# A nanobody against ribosomal protein L7Ae

How does a binder cover a greasy patch ringed by charges? On ribosomal protein L7Ae from Bacillota, the site paired nonpolar side chains and an exposed strand edge with helices bearing lysines and carboxylates. Burying any polar group there meant replacing the hydrogen bonds it gave up with water.

The target sequence: MQDRILALLGIAARAGKIVSGGFSAEEAVRSRKARLVIIAKDAKNNTIKKFTDKCSFYKIPVCFYGSKDTLGHAVGREDRACVAVTDRGLAESIERLFEDLGKGGCDGNENQ

The starting nanobody: QVQLQESGGGLVMTGGSLRLSCAVSGRTVSDLTMAWFRQAPGKEREFVSGMRAGSDSTYSADSVKDRFTISRDKTKNTVYLQMNSLKPEDTAVYYCAAVAANIVLSTIIPQAFAYWGQGTQVTVSS

Here is the predicted structure of the unmutated complex.
Amino acid sequence: MQDRILALLGIAARAGKIVSGGFSAEEAVRSRKARLVIIAKDAKNNTIKKFTDKCSFYKIPVCFYGSKDTLGHAVGREDRACVAVTDRGLAESIERLFEDLGKGGCDGNENQ
Amino acid sequence: QVQLQESGGGLVMTGGSLRLSCAVSGRTVSDLTMAWFRQAPGKEREFVSGMRAGSDSTYSADSVKDRFTISRDKTKNTVYLQMNSLKPEDTAVYYCAAVAANIVLSTIIPQAFAYWGQGTQVTVSS
Repeated sequence: MQDRILALLGIAARAGKIVSGGFSAEEAVRSRKARLVIIAKDAKNNTIKKFTDKCSFYKIPVCFYGSKDTLGHAVGREDRACVAVTDRGLAESIERLFEDLGKGGCDGNENQ
Repeated sequence: QVQLQESGGGLVMTGGSLRLSCAVSGRTVSDLTMAWFRQAPGKEREFVSGMRAGSDSTYSADSVKDRFTISRDKTKNTVYLQMNSLKPEDTAVYYCAAVAANIVLSTIIPQAFAYWGQGTQVTVSS
């Protein structure tokens, strides 16, 4: 199976456009290098709150996707609660994919 | 600090309509990602409809997207949920929630929200 979100994260990581790990991702947000932050859905509540607060202050959009395991694997690392995308174009592409998923209205391959 | 006050819940017949209100204080409503969640007895809180911070972009769960509409009144600093064609399965406590972060709505989870109202009961009778 090809998950297009995770595939784009892998491409971004190989291009040097991903920052991951708690301290490094926070720094990317504070320095405004981060263009989009993706938080694993199984991240701890304090991690979720920390990054939503910081992204609010620095006006960086947030997505919730995947798990610590799948995010980590996509970027070539072990478990990652959070990744920051630092490339504007890649961040916009990922955001559009999320918007398209929300508009699909399909539950798998059964309906429209 | 942000405070949220829901109102407009009540008893309504199947097929009826109801409009919920969420008055927001402490912050301009347009600077917040706003969402409605609901919780039926014995079930987990589930996303209903949301509006993204800094835009008019909205998103509703598939189960309600043709029947419920979220909207915002900037002059009253209030968010609304217009609920049409109500069904017994819509019976729940409805919660208004807010967070200052700009969240892509299709990915939204309850843990992302910092501020919650007290809830308003909606009961849809057969």

Every structure here was modeled, and every verdict on binding was predicted from those models rather than measured. Residues are numbered sequentially along each chain, without an antibody scheme.

At the start, the binder's CDR3 lay along the target strand, with positions 102 and 104 hydrogen-bonded backbone to backbone with target V62. Binder I103, T107, I109 and A112 gathered around target F64, while R52 in CDR2 paired with target E95 and E99. Each design was compared with its parent, the best sequence up to that point.

## The acidic helix and the strand edge

Once the binder acquired S57R+N102D, the complex was predicted to be far more stable. Binder S57 had lacked a steady partner, whereas arginine formed salt bridges with target E95 and E99. D102 kept the asparagine's contacts with target P61 and V62. The new charge pairing was a plausible explanation, but the substitutions came together and the pose shifted. This design became the parent.

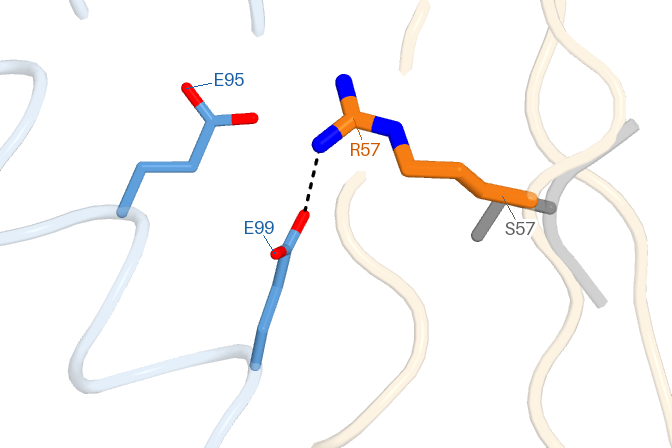
Binder S57R beside target E95 and E99, with the old side chain gray, the new one orange and target residues blue. Here and below, any dashes link polar atoms that lie close in one sampled model; the description keeps to bonds found in a majority of the models.

With D102R+I109V, the binder appeared in the model to bind much less tightly. R102 kept the backbone bond but stopped packing against target P61, and a positive charge may have been unwelcome near target K59. V109 touched target K41 and F64, as isoleucine had. Binder R52 also lost its bridge to target E99. The parent stayed.

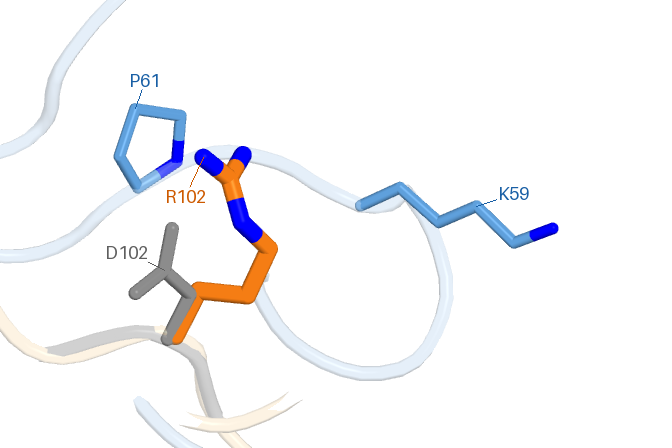
Binder D102R near target K59 and P61.

For D102P+P110R, the predicted effect on binding was favorable. Proline preserved the backbone bond to target V62 and extended the packing from target P61 to K59 and I60. Its ring may have both covered that loop and stiffened CDR3. Binder position 110 had no steady contact before or after, though the pose moved and neither substitution was tested alone. Both were carried forward.

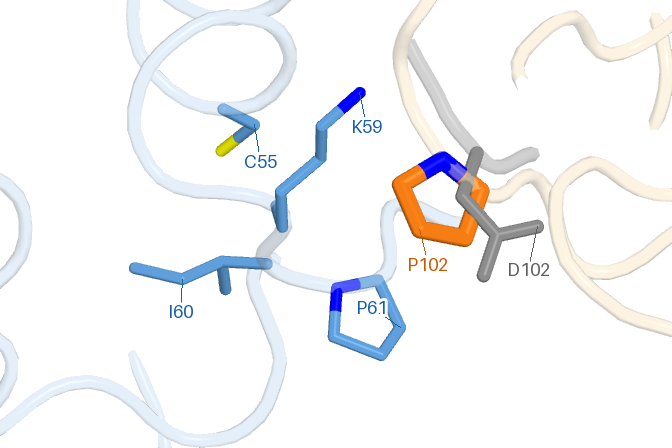
Binder D102P with target C55, K59, I60 and P61.

## Around the target's F64

Predicted binding after T58L+I103W was sharply reduced. Binder L58 gained a contact with target G108, and the tryptophan spread from target F64 across V62 and C63. Meanwhile, binder A112 lost its hold on F64, suggesting that the large ring crowded a shared surface. The design was dropped.

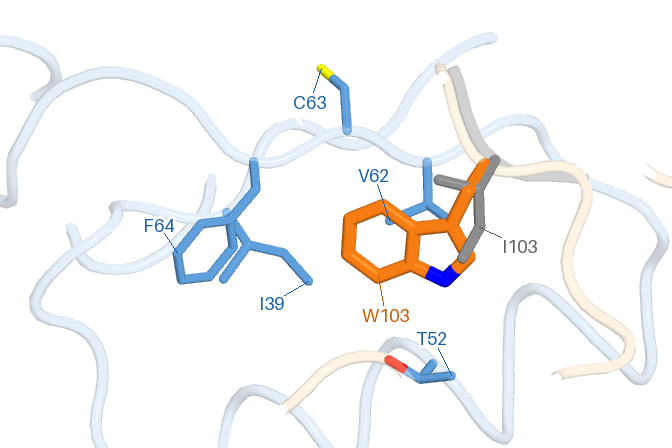
Binder I103W among target I39, T52, V62, C63 and F64.

Benchmarked against the parent, R57F+A112P ranked far lower for predicted binding. The model found no reliable pose, so the new contacts were unknown. Phenylalanine could not replace the arginine's salt bridge to target E99, and proline might have distorted the loop where alanine had met target F64. The parent was retained.

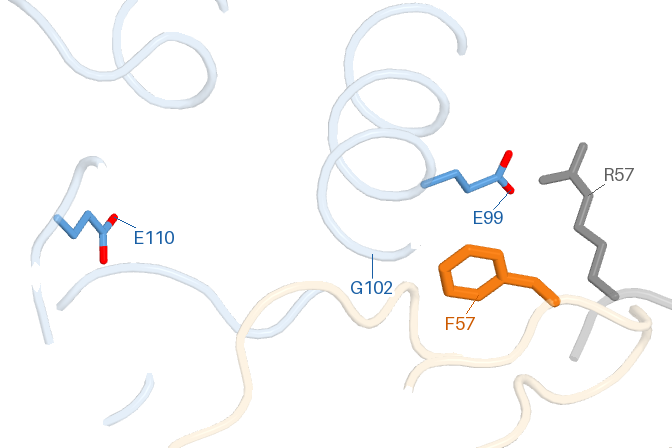
Binder R57F with target E99, G102 and E110.

## The flanking helices

Given Y59F+F113L+A114D, the complex was expected to be more stable. Binder F59 rested on target G102 as tyrosine had, and position 113 remained without a steady partner. D114 reached target K49, forming a salt bridge where alanine had made no lasting contact, although it also approached the like charge of target D53. Elsewhere, binder K65 gained a hydrogen bond to the backbone of target K103. The salt bridge probably helped, but credit belonged to the set, which became the parent.

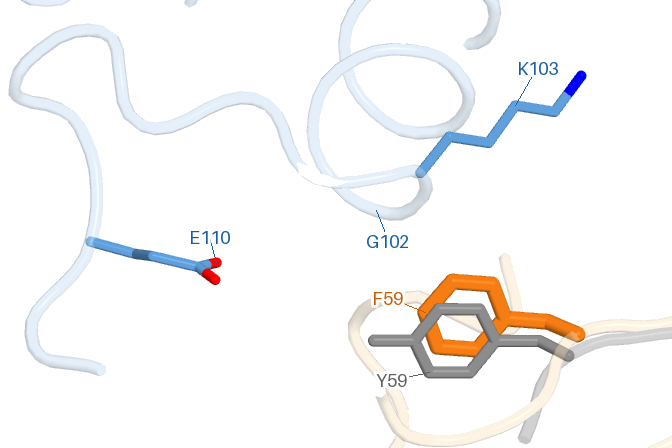
Binder Y59F near target G102, K103 and E110.

## Between the strand and the acidic helix

With V104M+T107L, modeled binding was much weaker, and no trustworthy pose emerged. In the parent, both binder residues packed against target C63 and F98, and T107 hydrogen-bonded to the backbone of target F64. Leucine lacked threonine's hydroxyl, and both replacements were larger, so lost bonding or crowding could have been responsible. Neither was kept.

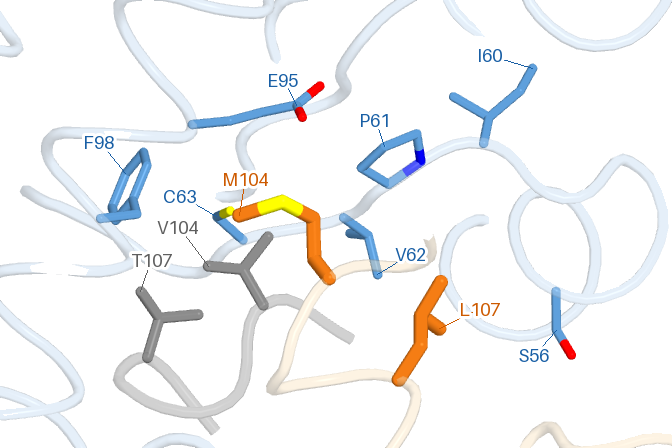
Binder V104M+T107L with target residues including V62, C63, E95 and F98.

The predicted effect of V104I+I109M was about neutral. I104 reproduced valine's backbone bond to target V62 and its packing against target C63, E95 and F98, so a slightly larger branched side chain apparently fitted. M109 still touched target F64 and also reached K41. With no clear gain, the parent stood.

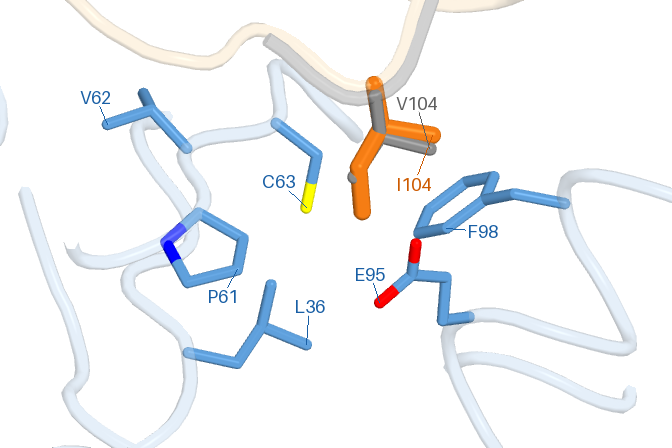
Binder V104I among target L36, P61, V62, C63, E95 and F98.

Binding after F59L+S106A+I108L was, by prediction, essentially unchanged. Leucine took over the packing on target G102. Alanine gave up serine's hydrogen bond to the backbone of target F98 and only grazed the helix, suggesting that this bond was dispensable. Binder position 108 went from brushing target F64 to no steady contact. The parent again stayed.

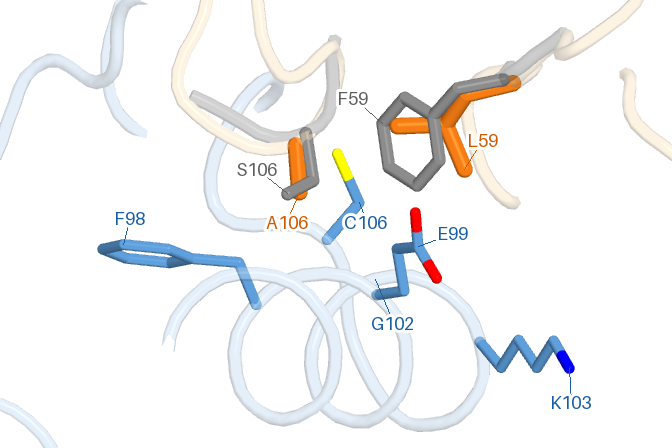
Binder S106A and F59L near target F98, E99, G102 and K103.

Set against the parent, T107R+D114V ranked lower in computed binding. R107 still packed against target C63 and F98 but lost both the packing and the backbone hydrogen bond at target F64. V114 abandoned the salt bridge to target K49. Either lost polar contact could have explained the decline, and the design was set aside.

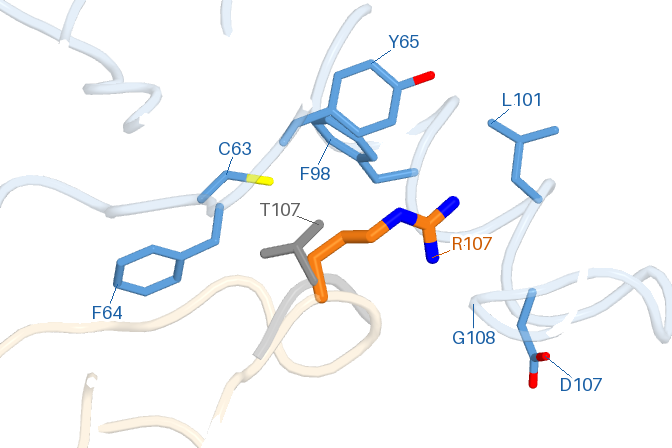
Binder T107R with target residues including C63, F64, Y65 and F98.

When the binder took on F59H+S106V, the complex was predicted to be about as stable as before. Histidine lay against target G102, and valine traded serine's hydrogen bond for packing on target F98 and G102. This stretch of helix seemed to accept varied side chains. The parent was unchanged.

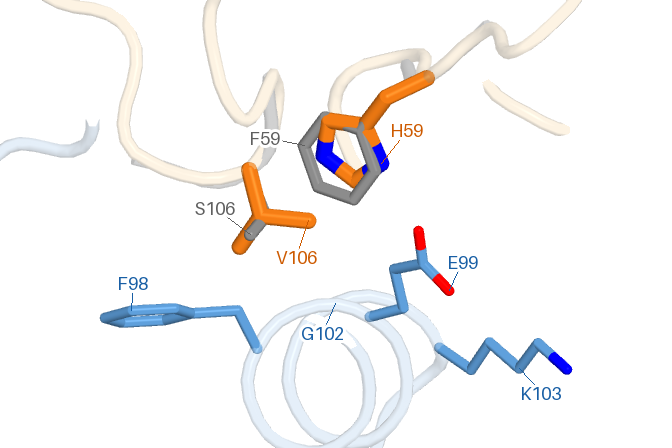
Binder S106V and F59H beside target F98, E99, G102 and K103.

## The strand and its neighboring loop

With F59L+I103H, the binder appeared in the model to hold the target far less tightly. H103 touched target V62 and F64, as isoleucine had, but the pose shifted, L59 barely reached target G102, and binder R57 lost its bridge to target E95. Because F59L had been tolerated in another combination, the likelier cause was a polar ring on a nonpolar patch. The design was discarded.

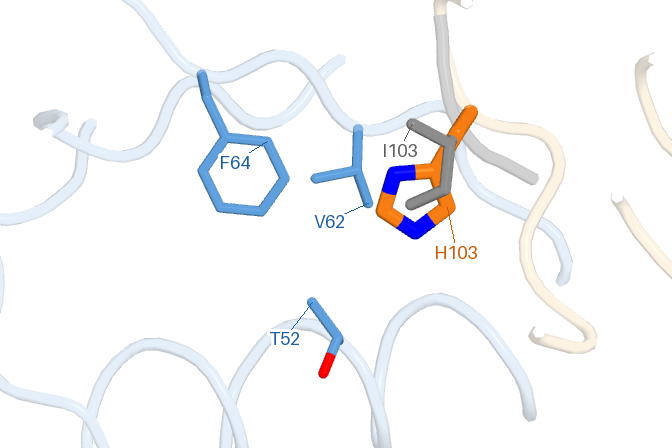
Binder I103H near target T52, V62 and F64.

For R57S+P102N, which restored the starting residues, the computed effect was unfavorable. Serine lost the bridges to target E95 and E99, although binder R52 regained E99. Asparagine kept target P61 and the V62 backbone bond but released K59 and I60. This supported the arginine and proline as a pair without separating their contributions, and both stayed in the parent.

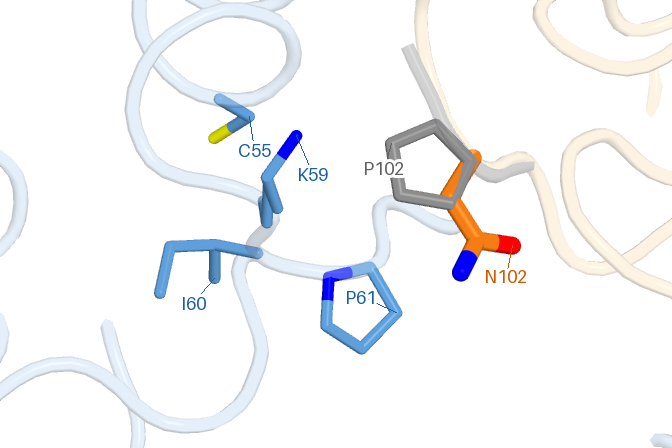
Binder P102N with target C55, K59, I60 and P61.

## Both sides of the aromatic patch

Modeled binding after S106D+T107V fell steeply, with no dependable pose to inspect. Valine matched threonine's shape but lacked its hydroxyl. Aspartate, unlike serine, could not donate a hydrogen bond to the backbone of target F98, and it brought negative charge toward an acidic helix. Either change might have been costly, and neither was adopted.

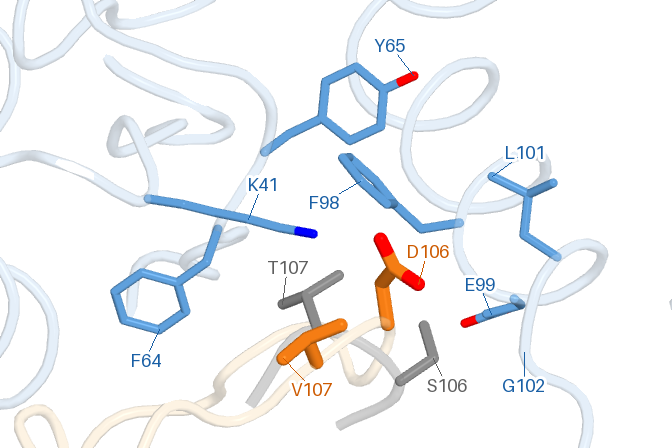
Binder T107V and S106D with target residues including F64, F98, E99 and G102.

Compared with the parent, I103V+A112M+D114H ranked far lower for predicted binding. The shorter V103 lost target F64 and scarcely touched V62, while M112 spread over target V62, C63 and F64. H114 exchanged the salt bridge with target K49 for a hydrogen bond to target D53. The new contacts apparently failed to compensate, and the parent remained.

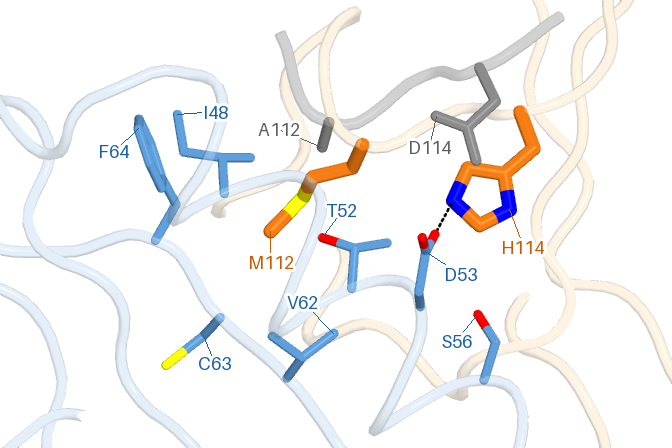
Binder D114H and A112M with target residues including T52, D53, V62 and F64.

With F59S+A112T, the complex was expected to be much less stable. Serine lost the packing on target G102, while threonine touched target F64 as alanine had. A branched, polar residue may have fitted poorly there, though the contacts showed no such problem. This design was not kept.

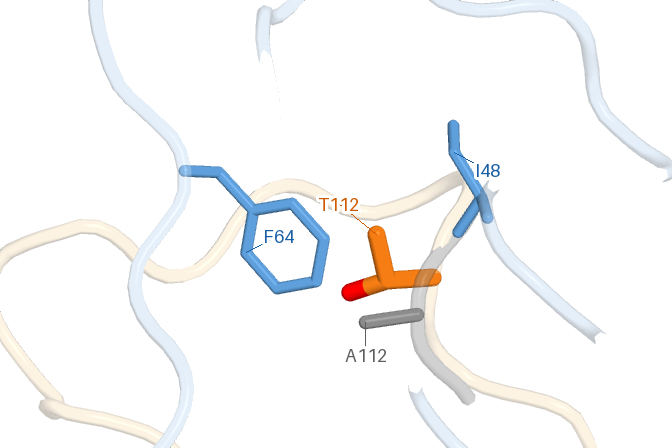
Binder A112T beside target I48 and F64.

## The whole interface

The best design overall arose from Y59F+F113L+A114D and also carried S57R, N102P and P110R relative to the start. It was predicted to bind far better than the starting nanobody, with a confidently modeled interface.

Its sequence: QVQLQESGGGLVMTGGSLRLSCAVSGRTVSDLTMAWFRQAPGKEREFVSGMRAGSDRTFSADSVKDRFTISRDKTKNTVYLQMNSLKPEDTAVYYCAAVAAPIVLSTIIRQALDYWGQGTQVTVSS

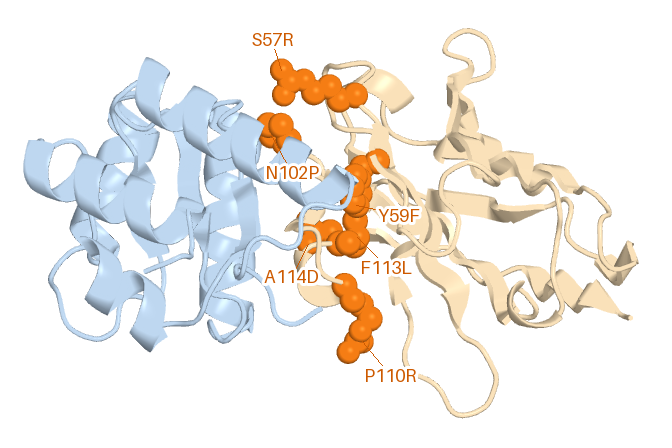
The final complex, with the target pale blue, the binder pale orange and side chains that differ from the start as orange spheres.

The predictions favored a CDR3 paired with the backbone of target V62, with proline at binder position 102 and a compact nonpolar core: isoleucine at 103, valine or isoleucine at 104, threonine at 107 and alanine at 112. Around that core, they favored complementary charges, with binder R52 and R57 facing the target's E95/E99 patch and binder D114 facing target K49. Binder position 59 accepted several side chains large enough to reach target G102, position 106 accepted small uncharged ones, and position 109 accepted methionine as well as isoleucine.

Since substitutions were always combined, the warnings apply to whole designs. The predictions disfavored those that replaced binder I103, T107 or A112, removed the charge at 57 or 114, or placed arginine at 102, aspartate at 106 or serine at 59. Around target F64, a close fit seemed to matter more than extra bulk.